The target is a K channel tetramerization domain-containing protein from Bilateria, possibly a single domain of it.

Target sequence: MSEERSMVNVLVNVCRFSTSRNTLLWDKSSFFSVLLSGRIPSCKDEEGAYFIDRDPTVFAFILNYLRTGELNLVGIDPVTLKNEAQFYGLDSLGF

Starting binder sequence: SEDALVRKYIKKYLESFAKKKDKEVRKMAKDILKKMEKLSEENEEEQLEEIQKLAKKVAEKALSQ

Folding the sequences together gives this model.
Amino acid sequence: MSEERSMVNVLVNVCRFSTSRNTLLWDKSSFFSVLLSGRIPSCKDEEGAYFIDRDPTVFAFILNYLRTGELNLVGIDPVTLKNEAQFYGLDSLGF
Amino acid sequence: SEDALVRKYIKKYLESFAKKKDKEVRKMAKDILKKMEKLSEENEEEQLEEIQKLAKKVAEKALSQ
Repeated sequence: MSEERSMVNVLVNVCRFSTSRNTLLWDKSSFFSVLLSGRIPSCKDEEGAYFIDRDPTVFAFILNYLRTGELNLVGIDPVTLKNEAQFYGLDSLGF
Repeated sequence: SEDALVRKYIKKYLESFAKKKDKEVRKMAKDILKKMEKLSEENEEEQLEEIQKLAKKVAEKALSQ
């Protein structure tokens, strides 16, 4: 298994997410690129999950965007999603 | 540069903590942000590594809450 396809666990507040490194690294200028490089402050739990103290509900929308390239606004306040996307540095969303 | 991205996202990370409900987490984050304003370009990489270590302590405190 290549390193880009290995599993990454992310703990967003109290919610655990699992995804691939390739998914998180889709946007090389994003928060995730720096997080996975080890140069941003991160706590890992005993299983190695990266801790992110942000809204996990919004993170689920962000992660789906990274997986599919499509942003679904159903069930989320667009201003809230925009603020979180800006935090993660996802300039490709075009907000 | 990579150092510029690291600086950008460490600052954003700390700004998020500076808005948290926990008073100690807010104070720790604000103190580090003030330290970041005083960084010189000469030893930026070494200073940034120190900032990363301090910011990690904030994240650990937030996780323990």

All structures and binding outcomes here are computed predictions, not measurements.

## Trial 1

How does Val6Gln + Phe17Arg, in the starting binder's first helix, affect binding?

Result: The pair is predicted to impair binding. Val6 originally rests against target Val34 and Arg39, and Phe17 against target Asp53, but the variant cannot be placed reliably. Losing two hydrophobic side chains may be the cost, though their effects are not separated. The starting design remains the parent, the best so far and the base for further changes.

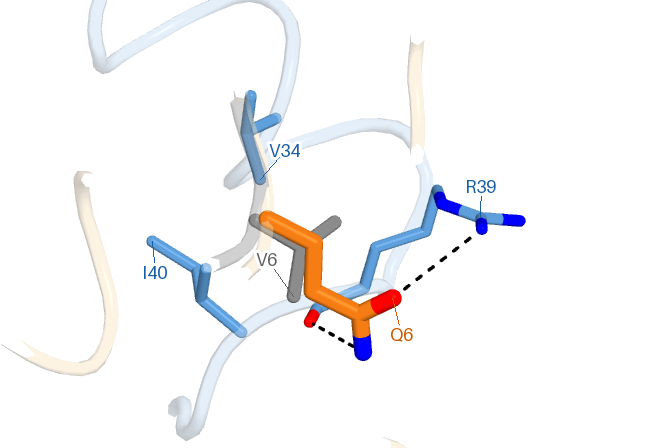
Val6Gln with target Val34, Arg39 and Ile40; the old side chain is gray, the new one orange and target residues blue. In every panel, a dashed line is a polar contact in that particular model; the text follows the consensus of the predictions, so the two can differ.

## Trial 2

What does Lys35Leu do in the binder's second helix?

Result: Computed binding stays about the same. Neither side chain makes a lasting target contact, so the added hydrophobic surface has no evident partner. Elsewhere, binder Ile10 loses its packing against target Ile40. The parent is retained.

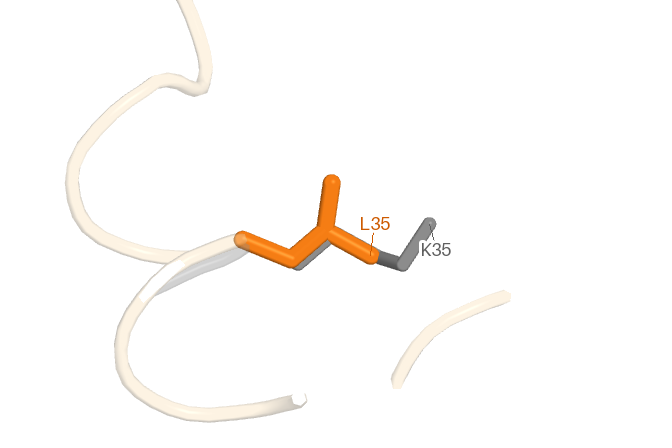
Lys35Leu, with no target residue near enough to draw.

## Trial 3

Does reversing a charge with Lys56Asp, in the binder's third helix, matter?

Result: The modelled interface is about as good as before. Lys56 only grazes the target loop around Pro41 and Ser42, as does Asp56, which suggests that charge here matters little in this parent. Binder Ile10 loses contact with target Pro41, and binder Phe17 with target Asp53. The change is not kept.

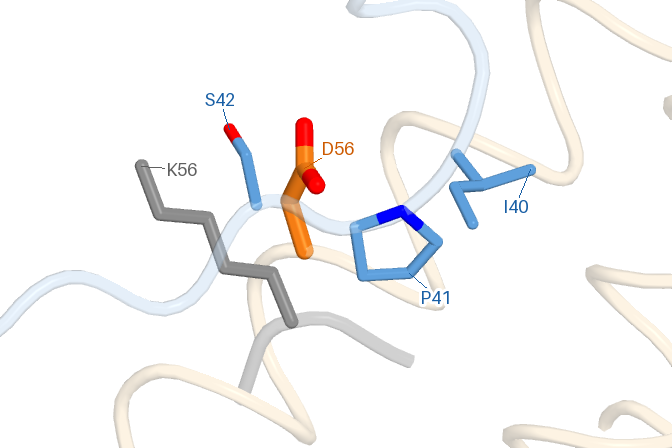
Lys56Asp beside target Ile40, Pro41 and Ser42.

## Trial 4

What follows from Val6Lys + Tyr9Val in the binder's first helix?

Result: Computed binding goes down, and the parent stays. Tyr9 hydrogen-bonds to the backbone of target Ser29 and covers a patch including Phe31, Val34 and Ile40. The variant has no dependable placement. Valine may be too short to cover that patch, and Lys6 could repel target Arg39.

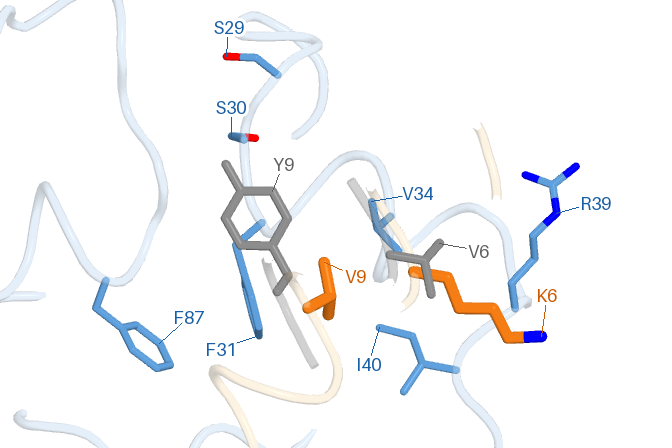
Tyr9Val and Val6Lys with target Ser29, Phe31, Val34 and Arg39.

## Trial 5

How does the binder fare with Tyr9His + Tyr13Gln, replacing two first-helix tyrosines?

Result: The modelled interface improves, making this the new parent. His9 preserves the hydrogen bond to target Ser29 and packing with Ser30, Phe31 and Val34, while giving up Ile40 and Gly89. Tyr13 lay against target Pro41 and bonded to the Phe51 backbone, whereas Gln13 only brushes the surface.

The new contacts appear elsewhere: binder Leu5 meets target Ser29 and Val34, and binder Lys56 meets target Pro41. Smaller side chains may let the helices settle differently, but neither change can be credited alone.

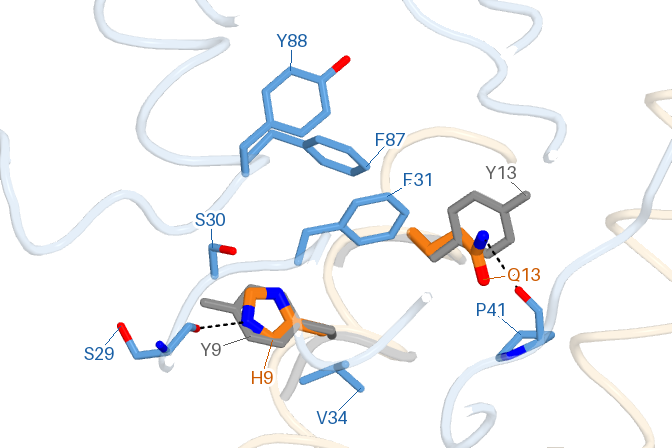
Tyr9His and Tyr13Gln with target Ser29, Phe31, Val34 and Pro41.

## Trial 6

What is the effect of Glu2Arg + Gln13Arg + Ser16Gly along the binder's first helix?

Result: This set is expected to hurt badly and is dropped. In the parent, Glu2 forms a salt bridge with target Arg39, and Ser16 hydrogen-bonds to target Arg54. No trustworthy bound arrangement emerges for the variant. Adding positive charge against a surface bearing these arginines is one plausible cause.

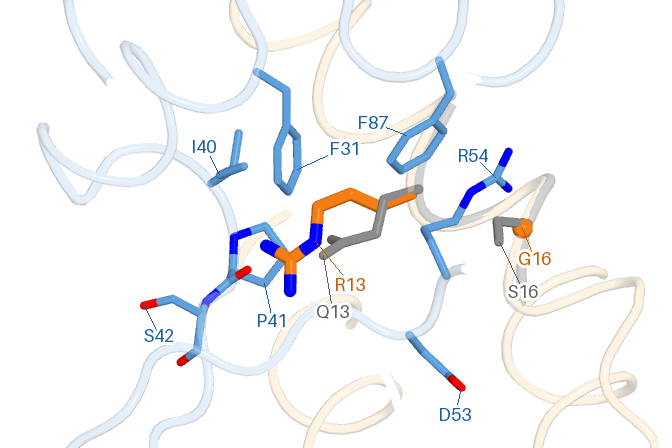
Gln13Arg and Ser16Gly, overlaid on the parent's pose, with target Phe31, Pro41 and Arg54.

## Trial 7

What happens with Leu5Tyr + Lys56Arg + Glu60Arg, spanning the binder's first and third helices?

Result: Computed binding falls sharply, so the parent stands. Leu5 sits against target Ser29 and Val34, while binder Lys56 and Glu60 meet target Pro41 and Cys43, respectively. All three replacements are larger and might crowd these sites, but the variant's position is too uncertain to tell.

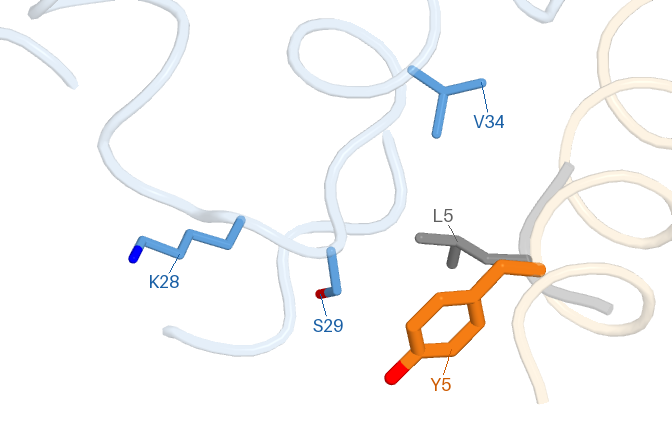
Leu5Tyr, superimposed on the parent's pose, near target Lys28, Ser29 and Val34.

## Trial 8

How do the neighbouring binder changes Leu5Phe + Val6Asp play out?

Result: They are predicted to impair binding severely and are discarded. Both original residues touch target Val34, and the model finds no convincing way to seat the variant. Although aspartate could in principle pair with target Arg39, burying its charge beside a valine may be costly. The bulkier Phe5 could also contribute.

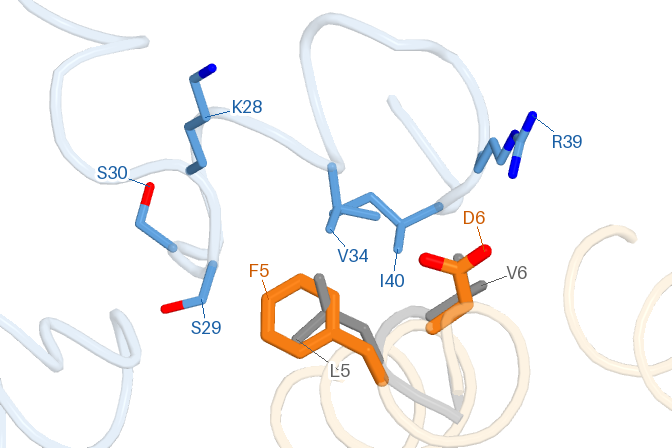
Val6Asp and Leu5Phe, overlaid on the parent's pose, with target Ser29, Val34 and Arg39.

## Trial 9

What comes of Ser16Gly + Lys56Trp + Ala62Pro, all within the binder's helices?

Result: Predicted binding is essentially unchanged. Gly16 loses the hydrogen bond to target Arg54, and Pro62 makes no steady contact. Trp56 spreads over target Ile40, Pro41 and Ser42, where lysine met only Pro41, and binder Gln13 also gains packing. These gains may offset the lost bond and two residues that tend to destabilize helices. The parent stays.

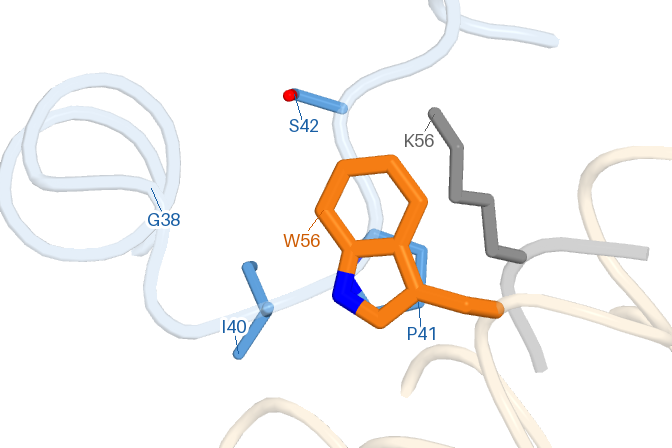
Lys56Trp with target Gly38, Ile40, Pro41 and Ser42.

## Trial 10

How does Lys12Trp + Gln13Phe + Lys20Arg, in the binder's first helix and the following loop, compare?

Result: The modelled interface deteriorates greatly, and the set is rejected. Lys12 bonds to the backbone of target Gln86 and lies against Phe87, while binder Lys20 forms a salt bridge with target Asp53. Two adjacent aromatic rings may be hard to accommodate, but without a reliable variant complex the cause remains open.

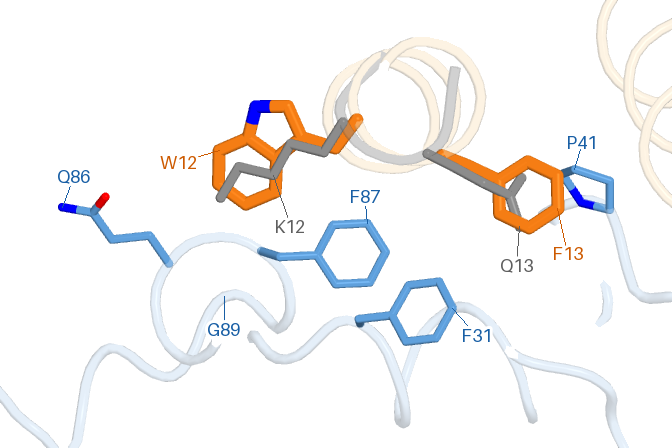
Lys12Trp and Gln13Phe with target Phe31, Pro41, Gln86 and Phe87.

## Trial 11

What if His9Phe + Lys12Leu makes the binder's first helix more hydrophobic?

Result: Computed binding holds roughly level. The backbone hydrogen bonds to target Ser29 and Gln86 disappear. Phe9 keeps histidine's packing and adds target Tyr88 and Gly89, while Leu12 still meets target Phe87. Nonpolar contact seems to compensate for the lost bonds, and the parent is kept.

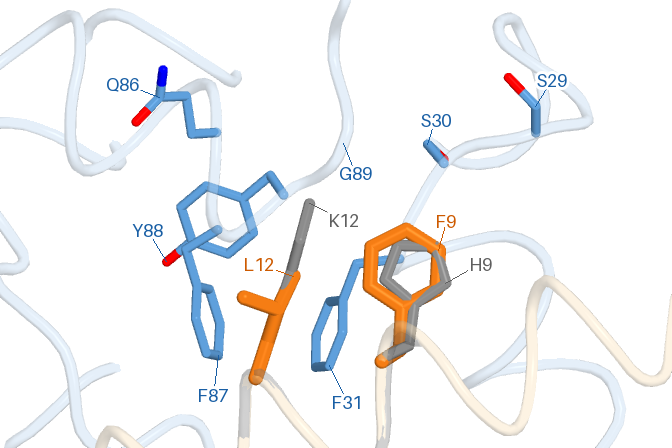
His9Phe and Lys12Leu with target Ser29, Phe31, Phe87 and Tyr88.

## Trial 12

What does Leu63Trp do near the end of the binder's third helix?

Result: This change is predicted to improve binding greatly and is carried forward. Leucine touches target Cys43 and Phe51, and tryptophan keeps both while reaching Pro41, Ser42 and Asp53. Its broad ring probably helps by covering more of this surface. The gain belongs to this one change, and comes despite losses elsewhere, including the salt bridge from binder Glu2 to target Arg39.

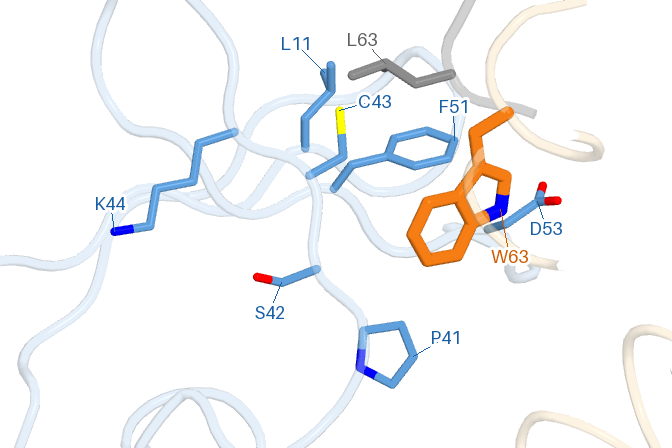
Leu63Trp with target Pro41, Ser42, Cys43, Phe51 and Asp53.

## Trial 13

How does the binder respond to Glu42Ala + Ala55Gly + Ala62Val, in a loop and the third helix?

Result: Computed binding goes up, and all three changes enter the parent. Val62 reaches target Asp53, where alanine had no steady contact. Gly55 gives up most of alanine's contact with target Pro41, and binder position 42 stays off the interface. Binder Ile10 also regains target Pro41. Valine's extra bulk is a plausible contributor, though it is not tested alone.

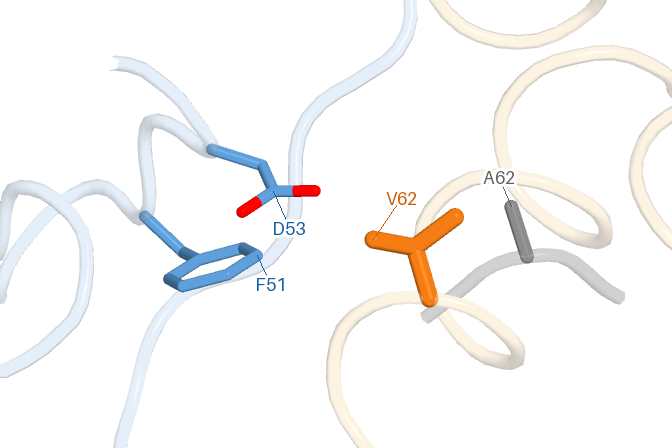
Ala62Val beside target Phe51 and Asp53.

## Trial 14

What is the effect of shortening two binder side chains with Leu5Val + Ala59Gly?

Result: The pair is expected to hurt substantially and is not adopted. Val5 still touches target Ser29 but no longer reaches Val34. Binder position 59 only skims target Cys43 before and after. Lost hydrophobic reach may matter, as may helix stability, since both replacements favor helices less than the originals.

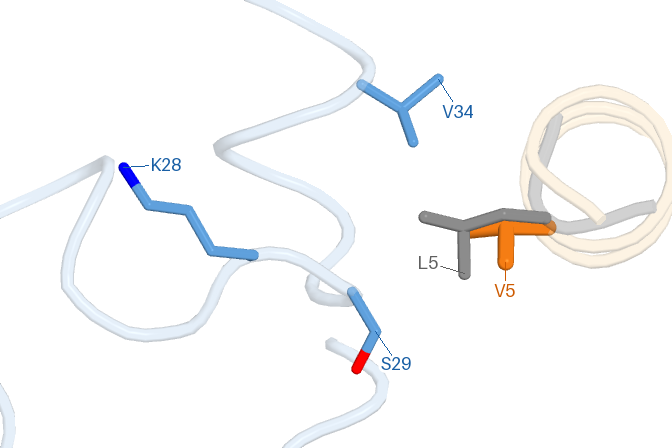
Leu5Val with target Lys28, Ser29 and Val34.

## Trial 15

Where does Phe17Tyr + Lys56Asp + Trp63Lys, in the first and third helices, leave the binder?

Result: The combination is expected to help and becomes the parent. Asp56 hydrogen-bonds to the backbone of target Ser42, which lysine only grazed. Trp63 in the outgoing parent touches target Leu11, Asp45 and Phe51, whereas Lys63 lies along target Cys43 and Phe51. Binder position 17 has no steady contact either way.

Binder Gln52 also gains a bond to the backbone of target Gly38. Lys56Asp alone was neutral in trial 3, so any benefit from it appears to depend on its surroundings.

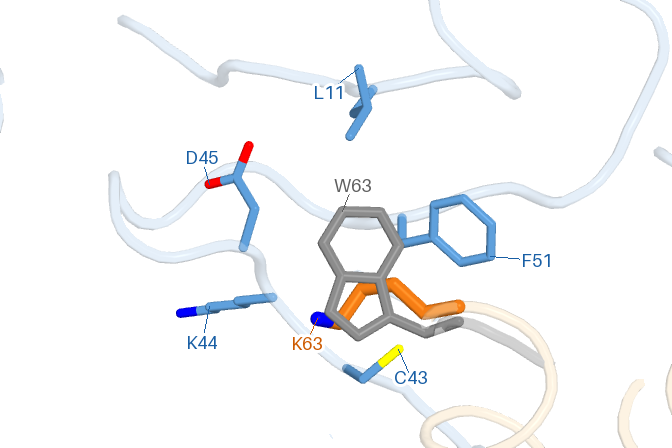
Trp63Lys with target Leu11, Cys43, Asp45 and Phe51.

## Trial 16

What does Val6Tyr + Gln52Asp + Lys63Phe do across those same binder helices?

Result: Predicted binding drops steeply, and the parent is retained. Gln52 bonds to the backbone of target Gly38 and lies along Arg39, Ile40 and Pro41, a loop that the shorter Asp52 scarcely reaches. Tyr6 and Phe63 add contact with target Ile40 and Asp45, respectively, but binder Ile10 and Gln13 lose packing. A looser hold on the loop may explain the drop.

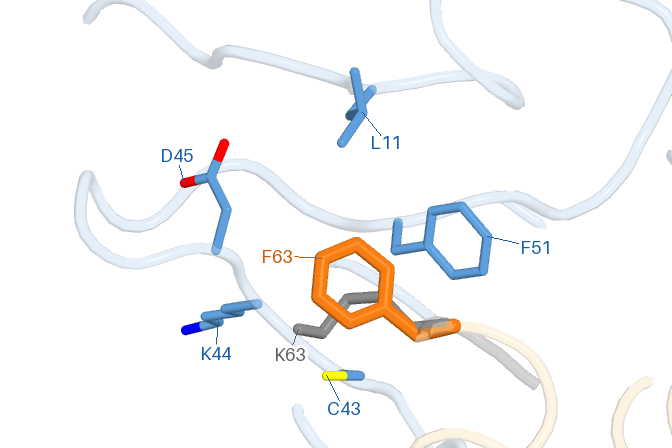
Lys63Phe with target Cys43, Asp45 and Phe51.

## Trial 17

How does Val6Ala + Ile10Tyr + Asp56Pro work out where the binder faces that target loop?

Result: The modelled interface deteriorates markedly, so none is kept. Ala6 and Tyr10 retain their predecessors' partners, but Pro56 trades the bond to target Ser42 for packing against Pro41. Binder Gln13 and Gln52 also lose their bonds to the target backbone. These losses, perhaps with proline distorting the third helix, offer a likely explanation.

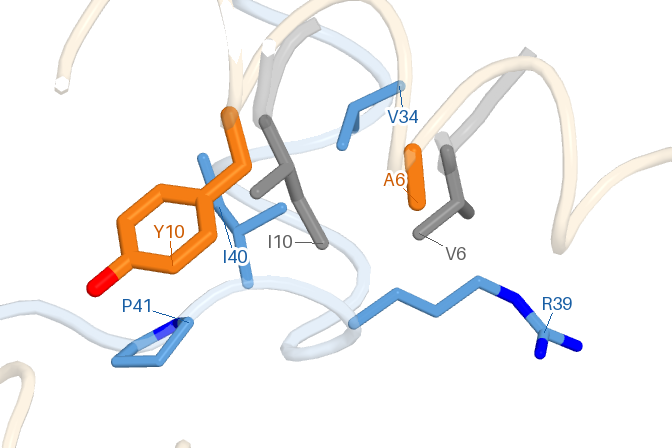
Ile10Tyr and Val6Ala with target Val34, Arg39, Ile40 and Pro41.

## Trial 18

What follows from Glu2Trp + Gln13Asp in the binder's first helix?

Result: The pair is predicted to impair binding heavily and is set aside. In the parent, Glu2 pairs with target Arg39, and Gln13 touches target Phe31 and bonds to the Pro41 backbone. The variant's placement is unresolved, but chemistry suggests two costs: tryptophan cannot form the salt bridge, and aspartate lacks glutamine's reach and hydrogen-bond donor.

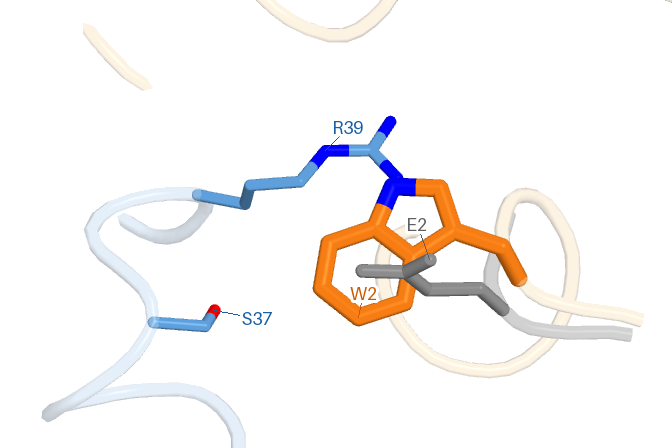
Glu2Trp, laid over the parent's pose, with target Ser37 and Arg39.

## Trial 19

What happens when His9Tyr + Asp56Glu lengthens two binder side chains?

Result: Computed binding goes down by a wide margin, and the parent stays. Tyr9 keeps histidine's contacts and adds a backbone bond to target Phe31 and packing with Gly89. Glu56 rests on target Pro41 without aspartate's bond to Ser42. Binder Leu5 and Ala59 lose target Val34 and Cys43, respectively, suggesting that the longer side chains disturb the fit nearby.

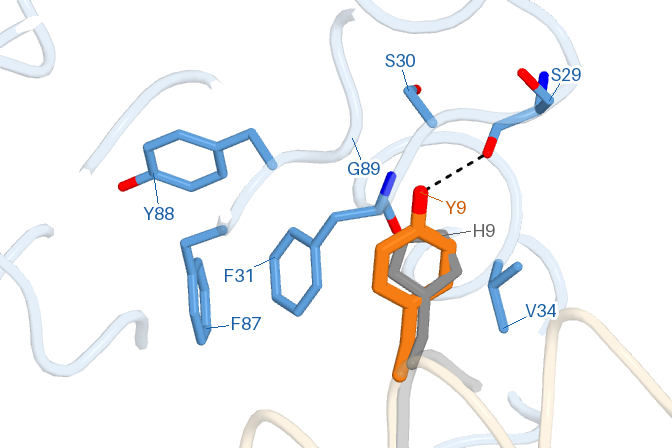
His9Tyr with target Ser29, Phe31, Val34 and Gly89.

## The best design and what the target favors

The best design comes from trial 15. Its modelled interface is confident, and it is predicted to bind far better than the start. It carries Tyr9His + Tyr13Gln + Phe17Tyr + Glu42Ala + Ala55Gly + Lys56Asp + Ala62Val + Leu63Lys.

Final binder sequence: SEDALVRKHIKKQLESYAKKKDKEVRKMAKDILKKMEKLSEANEEEQLEEIQKLGDKVAEKVKSQ

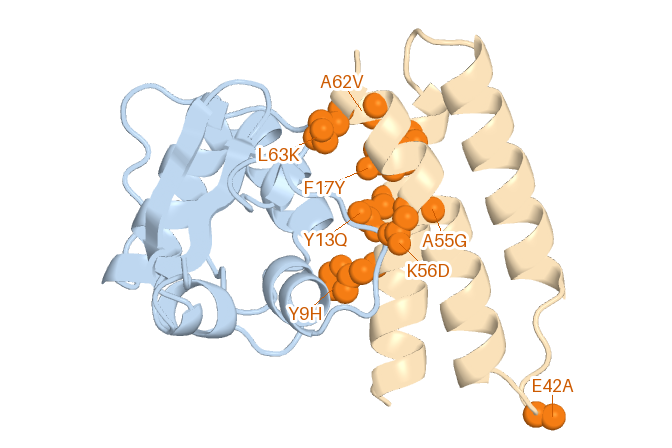
The final complex, with the target pale blue, the binder pale orange and side chains that differ from the start as orange spheres.

On the binder's first helix, the predictions favor medium-sized hydrophobic residues, Leu5, Val6 and Ile10, against target Val34 and the Arg39 to Pro41 loop. They also favor His9 and Gln13, which combine packing with hydrogen bonds to the target backbone, although Phe9 together with Leu12 is tolerated. Complementary charges flank these contacts: binder Glu2 and Asp3 pair with target Arg39, and binder Lys20 with target Asp53.

On the third helix, the favored arrangement has Gln52 and Asp56 bonding to the backbone of target Gly38 and Ser42, and Val62 against target Asp53. Binder position 63 appears to need reach across target Cys43 and Phe51. Tryptophan there gives the only gain traced to a single change, while lysine serves in the best combination.

The predictions disfavor sets that replace binder Leu5 or Val6, put a charge at position 13, shorten Gln52 or remove the hydrogen bond from Asp56. These cautions all come from combined changes, so the share of each position remains uncertain.